# Redesigning an antibody against a LytTR family regulator

The target was a LytTR family transcriptional regulator from the Terrabacteria group, or possibly one domain of it. The binding site lay mostly on its strands and spread onto nearby loops.

Target sequence: MKLNILEDKNQKEIEIDIRCPKIDDKINKLANIINTYYFTIQGKKDDVFEVLQLDNIYYFESVENKVFAYLPQDVYEVNFKINELASMLESTSFIQVAKPIVLNINKIKKIKPLVNGRMLAILDNEEKVVITRVYAQAFKKKLNV

Starting antibody Fv: VH: EVQLLESGGGLVQPGGSLRLSCAASGFSVEYFAMSWVRQAPGKGLEWVSAIEGLTGSTYYADSVKGRFTISRDNSKNTLYLQMNSLRAEDTAVYYCAKGRYSFAYWGQGTLVTVSS VL: DIQMTQSPSSLSASVGDRVTITCRASQSIDDDLNWYQQKPGKAPKLLIYAADELRSGVPSRFSGSGSGTDFTLTISSLQPEDFATYYCQQDYSSPYYTFGQGTKVEIK

This is the structural model for those sequences.
Amino acid sequence: MKLNILEDKNQKEIEIDIRCPKIDDKINKLANIINTYYFTIQGKKDDVFEVLQLDNIYYFESVENKVFAYLPQDVYEVNFKINELASMLESTSFIQVAKPIVLNINKIKKIKPLVNGRMLAILDNEEKVVITRVYAQAFKKKLNV
Amino acid sequence: EVQLLESGGGLVQPGGSLRLSCAASGFSVEYFAMSWVRQAPGKGLEWVSAIEGLTGSTYYADSVKGRFTISRDNSKNTLYLQMNSLRAEDTAVYYCAKGRYSFAYWGQGTLVTVSS
Amino acid sequence: DIQMTQSPSSLSASVGDRVTITCRASQSIDDDLNWYQQKPGKAPKLLIYAADELRSGVPSRFSGSGSGTDFTLTISSLQPEDFATYYCQQDYSSPYYTFGQGTKVEIK
């Protein structure tokens, strides 16, 4: 792998070109990691809006028709539905794992099988998230397993 | 930095009441599961009560159910344990702890002594 | 209720020893088992979660193993700061939890 980093004072935004013989799962995973570190989403807490970096978010969860982003020690309301987040974040390390949950796969330490085609993700903050059967196959593909 | 500080312990007679406080900093008590865990002198750890994050659902060990009430005041970022009808066997150091499955953060504890 | 039984209740060991503590659940709890260290007058400290996941900042001489009913905490080379009481705790029945009775590790 060859990495070139070029400083250009006229550049308005970071530009990343990945040149490869074939776009495969390894290249797609790399792109997802880059996007997760770079992009942000707006959250609200106590009537204050803040810019949240995606890489700091463990998961989004819908509770009582509101959607929340869970950070290590904070929770913010976000103005998106779960299906919108799943679509918006498709090119990141986030994936829908249950009807109300979009999970950051970068936060997973261990995955174990459960009964009836479900799985359990153990996160690096000691939380546990169930991947339901409907989402299990897409989840496995996102992990490249 | 997550910090938890218990207060409100002391000496109380059997049948009395006491309210413990756990002042939290570094996170909002409104959103994260918290528990009270106690330890009688020279004894092991015993889970007492839990409150869930967003839902605020409460849970109690059988030994304290009906006598103890866990609650929180989100504006003061403080967890409480109201202890009523206290018994000698409730004598312990009471810890507040943060976590849903494992308890990753603990306060230093406050001593409750129930004695005549 | 899920009962957690630790063995031994206490042990004496020297610095550098390999120490093994066991925890047995009264029913299968999968790998929903956590380990804590507690020094006198201090709050417990989480060492291991999910049976074998080392918490960030915990020395690598600590390791956990087991699944189902039988679990083990191992200290590969005991250090002076490791003399403490160790507790296991199940979270299989979350939001209800049970601790083992503790294992005291003393200097020989």

All structures and binding outcomes here came from computed complexes, not measurements. Antibody residues carry H: or L: for the heavy or light chain and are numbered sequentially along each, while target residues have no prefix.

In the starting model, the heavy chain covered Val63, Phe68 and Gln73 through Val75, with CDR-H3 reaching Glu127 and Lys128. Acidic light-chain residues faced Lys109, Lys110, Lys112 and Lys128. A script chose the substitutions, and each candidate was built on and compared with the best design so far, called the template.

1. L:D32E lengthened L:Asp32, a CDR-L1 residue that formed salt bridges with Lys112 and Lys128. The prediction marked it as strongly affinity-reducing. Glutamate kept only the Lys128 bridge, and a new one between L:Arg55 and Glu126 did not compensate. Since the charge was unchanged, the likely problem was geometry: the extra methylene moved the carboxylate from a spot where it could serve both lysines.

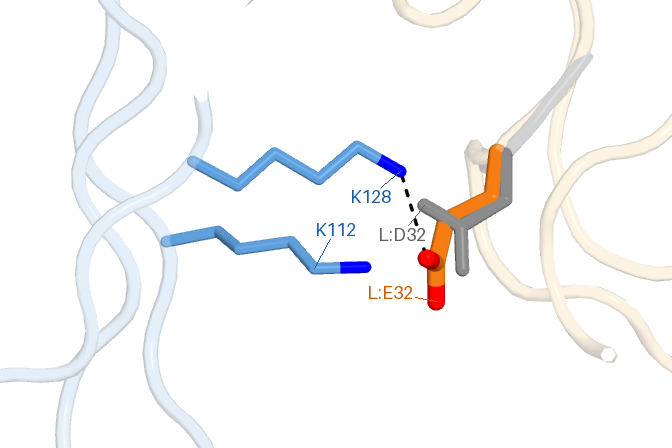
L:D32E beside Lys112 and Lys128, with the old side chain in gray, the new one in orange and target residues in blue. Throughout, dashed lines are the polar contacts of just the one model drawn; the discussion ignores those that don't recur across predictions.

2. L:E53V replaced a CDR-L2 glutamate that paired with Lys109 and rested against Lys110. Think of it as a predicted upgrade to binding, and it became the template. Valine lay against both lysines, while L:Tyr49 gained a hydrogen bond to the Leu123 backbone. Lysine has a long hydrocarbon stem, and covering those stems may have been worth more than the salt bridge.

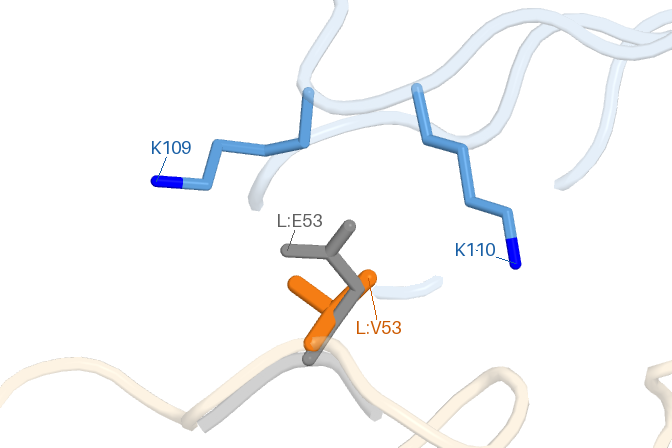
L:E53V with target Lys109 and Lys110.

3. L:R55P put proline in place of a CDR-L2 arginine that only grazed Glu126. Against the template, predicted binding was far weaker. The proline could not be placed reliably, so contacts do not explain the result. Proline restricts the backbone and lacks an amide hydrogen, which may have disturbed the loop.

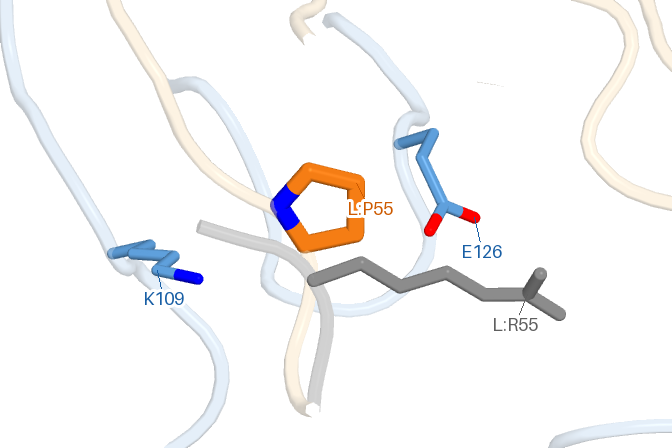
L:R55P with target Lys109 and Glu126.

4. H:Y101R exchanged the CDR-H3 tyrosine lying against Glu127 and Lys128 for arginine. The calculation placed this candidate far below the template. It gave no trustworthy position for the arginine, leaving the cause uncertain. Losing the ring and bringing a positive charge near Lys128 were both possible costs.

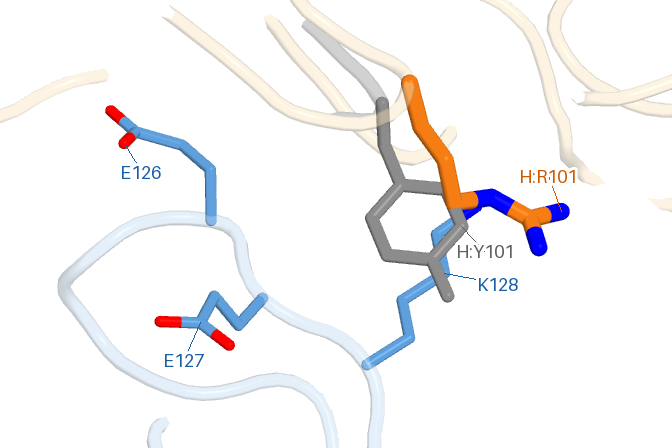
H:Y101R with target Glu126, Glu127 and Lys128.

5. H:Y101E replaced the same tyrosine, beside Glu127 and Lys128, with an acid. The modeled complex suggested much looser binding than the template's. Glutamate touched Lys128 without forming a salt bridge and lost contact with Glu127. Elsewhere, L:Arg55 paired with Glu126, but the L:Ala50 backbone lost its hydrogen bond to Lys110. A negative charge apparently could not stand in for the broad ring.

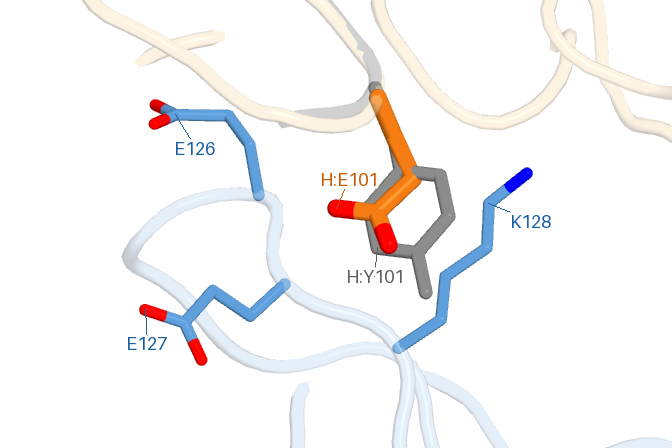
H:Y101E with target Glu126, Glu127 and Lys128.

6. H:Y101L offered Glu127 and Lys128 a nonpolar leucine in place of the tyrosine. The predicted effect was a large reduction in affinity. Leucine reached only Lys128, and both the H:Arg100 bridge to Glu127 and the L:Ala50 hydrogen bond to Lys110 disappeared. Hydrophobicity alone seemed insufficient, pointing to tyrosine's flat shape or reach.

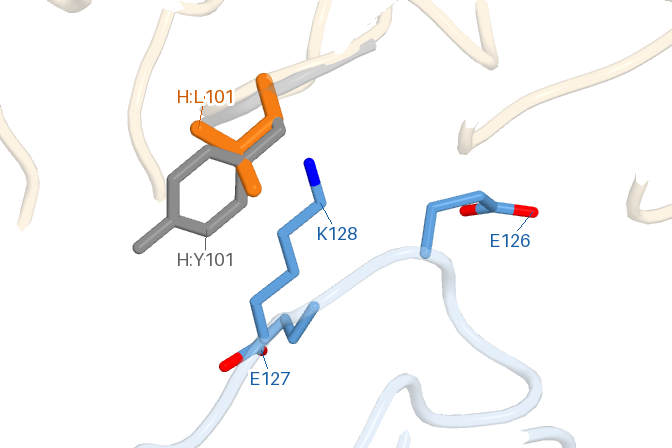
H:Y101L with target Glu126, Glu127 and Lys128.

7. H:Y31H changed a CDR-H1 tyrosine that leaned on Val75 to histidine. Think of this as roughly neutral for predicted binding, so the template stayed as it was. Histidine kept the Val75 contact, suggesting that tyrosine's larger ring and hydroxyl added little there.

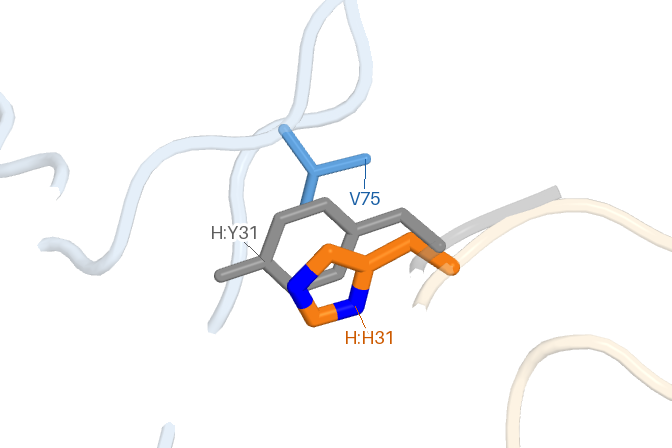
H:Y31H with target Val75.

8. H:Y101S shortened the tyrosine against Glu127 and Lys128 to serine, retaining a hydroxyl. Compared with the template, computed binding was much weaker. Serine made a hydrogen bond to the Glu126 backbone but gave up the original packing. With basic, acidic, aliphatic and small polar replacements all faring poorly, the aromatic ring was probably what mattered.

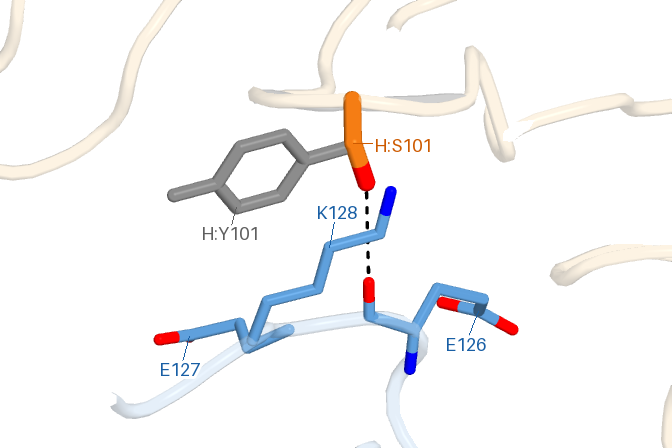
H:Y101S with target Glu126, Glu127 and Lys128.

9. H:Y31S made the same chemical change at the CDR-H1 tyrosine on Val75. The prediction placed it above the template, and it was carried forward alongside L:E53V. Serine still touched Val75 and added a hydrogen bond to Asp74. Nearby, H:Ser28 gained hydrogen bonds to Lys45 and, backbone to backbone, Gln73, while H:Glu30 met Lys45. In exchange, H:Val2 and H:Lys98 let go of Gln73, and H:Leu54 left Val63. The smaller side chain probably let the loop settle into a better hydrogen-bonding arrangement.

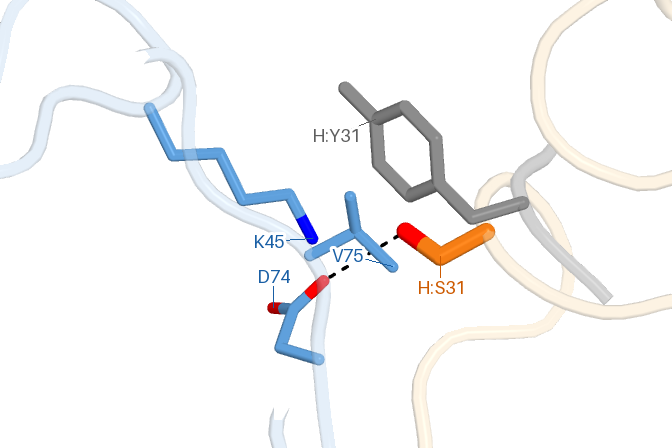
H:Y31S with target Lys45, Asp74 and Val75.

10. H:L54F enlarged the CDR-H2 leucine that now sat against Phe68 and Val75. The model suggested that this loosened binding relative to the template. Phenylalanine kept only Phe68. Although L:Leu46 reached Glu126, packing was lost between H:Glu30 and Lys45 and between L:Val53 and Ile122, as was the L:Asp52 bridge to Lys112. The ring may have been too bulky for this patch, shifting both chains.

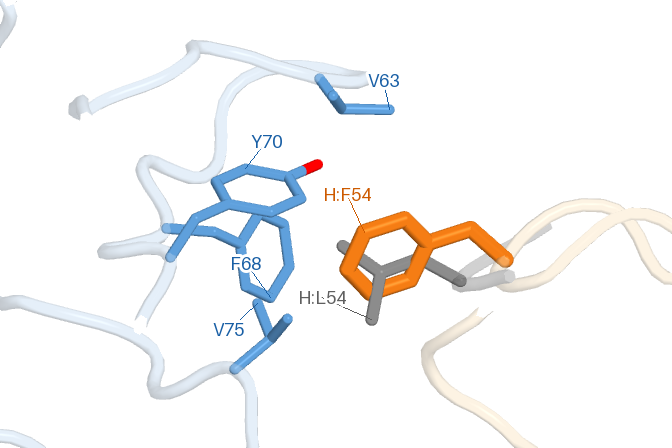
H:L54F with target Val63, Phe68, Tyr70 and Val75.

11. H:S31R replaced the serine that hydrogen-bonded to Asp74 and touched Val75. It was computed to be affinity-reducing. Arginine stayed on Val75 but formed neither a hydrogen bond nor a salt bridge with Asp74. H:Ser28 lost its backbone bond with Gln73, and H:Glu30 parted from Lys45. Despite some new light-chain contacts, restoring bulk seemed to undo the arrangement that serine had allowed.

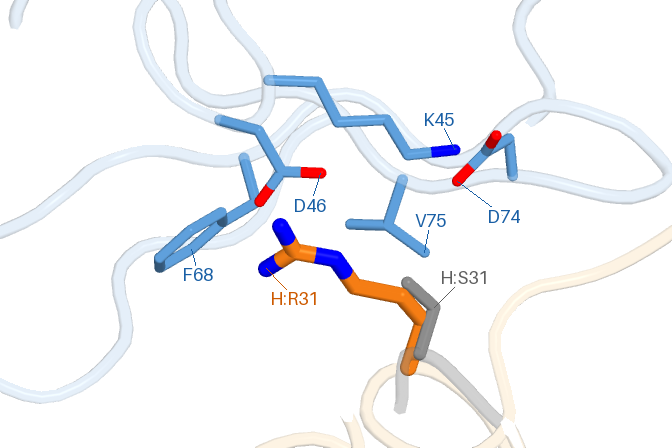
H:S31R with target Lys45, Asp46, Phe68, Asp74 and Val75.

12. H:S28R + L:D52R introduced arginines into CDR-H1 and CDR-L2. H:Ser28 had hydrogen-bonded to Lys45, Asp74 and the Gln73 backbone, while L:Asp52 had bridged Lys110 and Lys112. Think of the pair as an expected downgrade to binding. H:Arg28 kept the backbone bond and touched Asp74 but sat close to Lys45, and L:Arg52 lay against Lys110 with both bridges gone. Repulsion between positive charges was plausible at either site, though this candidate could not divide the blame.

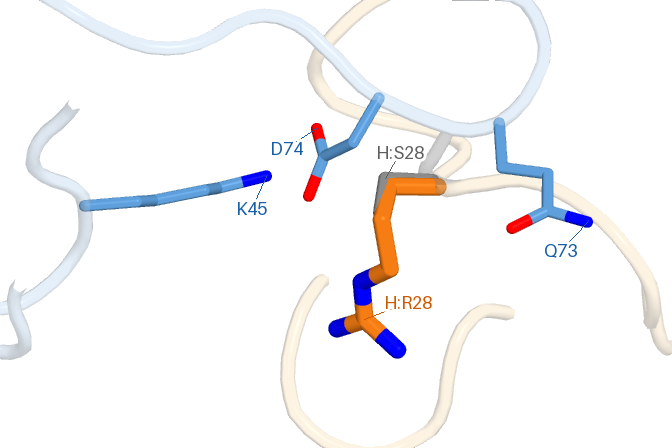
H:S28R with target Lys45, Gln73 and Asp74.

13. L:D52Q swapped the aspartate bridging Lys110 and Lys112 for a neutral amide. Set against the template, it was predicted to bind more weakly. Glutamine merely brushed Lys110, L:Ala50 lost its backbone hydrogen bond to Lys112, and L:Val53 slipped off Ile122. Because no positive charge had been added, the result suggested that the salt bridges themselves were valuable.

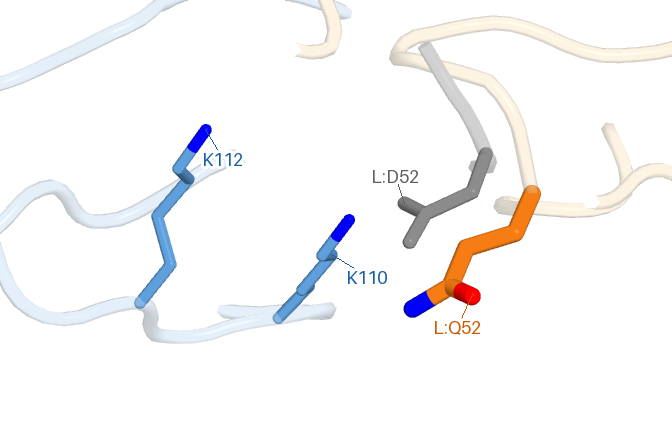
L:D52Q with target Lys110 and Lys112.

14. H:L54V + L:D31Y trimmed the leucine on Phe68 and Val75 and replaced a CDR-L1 aspartate paired with Lys112. Computed binding ranked above the template's, and both substitutions were kept. H:Val54 touched Val63 as well as Phe68 and Val75. L:Tyr31 spread across Lys112, Leu114 and Leu120 and hydrogen-bonded to the Pro113 backbone. In addition, H:Arg100 paired with Glu61, and L:Asp30 reached Leu114. Better nonpolar packing at either site could explain the gain, but neither substitution was tested alone.

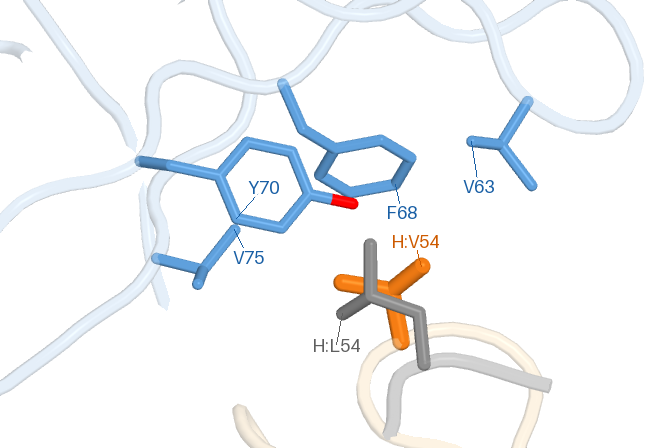
H:L54V with target Val63, Phe68, Tyr70 and Val75.

15. H:E30H + L:Y49D altered a CDR-H1 glutamate and a framework tyrosine. H:Glu30 had paired with Lys45, though close to the like-charged Asp46 and Asp74. L:Tyr49 had rested on Ile122 and Glu126 and hydrogen-bonded to the Leu123 backbone. The modeled complex pointed to far looser binding, so the template stood. H:His30 made no consistent contact, and L:Asp49 scarcely reached Ile122 or Glu126. H:Phe27 also left Gln73, and H:Ser28 lost its bonds to Lys45 and Asp74. Both regions appeared to suffer, but the cost of each substitution could not be separated.

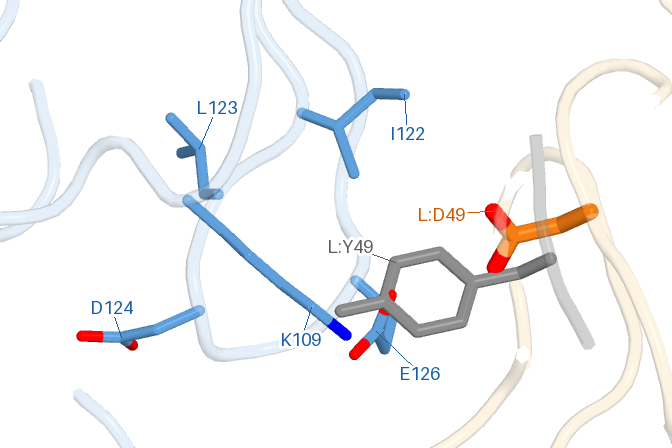
L:Y49D with target Lys109, Ile122, Leu123, Asp124 and Glu126.

The best design was candidate 14, carrying H:Y31S + H:L54V + L:D31Y + L:E53V. It was predicted to bind far better than the starting antibody, with a confidently modeled interface.

Final sequence: VH: EVQLLESGGGLVQPGGSLRLSCAASGFSVESFAMSWVRQAPGKGLEWVSAIEGVTGSTYYADSVKGRFTISRDNSKNTLYLQMNSLRAEDTAVYYCAKGRYSFAYWGQGTLVTVSS VL: DIQMTQSPSSLSASVGDRVTITCRASQSIDYDLNWYQQKPGKAPKLLIYAADVLRSGVPSRFSGSGSGTDFTLTISSLQPEDFATYYCQQDYSSPYYTFGQGTKVEIK

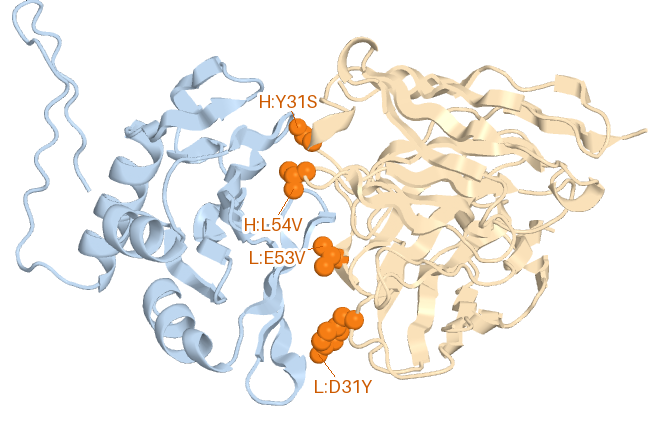
The final complex, with the target in pale blue, the antibody in pale orange and side chains that differ from the start as orange spheres.

On the heavy chain, the predictions favored tyrosine at H:101 against Lys128, and a small hydrogen-bonding serine at H:31 beside Asp74 and Val75. H:Ser28 and H:Glu30 held Lys45 nearby. A compact aliphatic residue at H:54 suited the patch formed by Val63, Phe68 and Val75.

On the light chain, they favored aspartates at L:32, facing Lys128, and at L:52, between Lys110 and Lys112. Not every lysine called for an acid, however: valine did better at L:53, and tyrosine at L:31, introduced together with H:Val54, reached Leu114 and Leu120. The framework residue L:Tyr49 covered Ile122 and Glu126 and appeared worth keeping.

The predictions argued against removing the H:Tyr101 ring, adding bulk at H:31 or H:54, lengthening L:Asp32, neutralizing L:Asp52 and placing proline at L:55. They also disfavored the pair of arginines beside Lys45 and Lys110.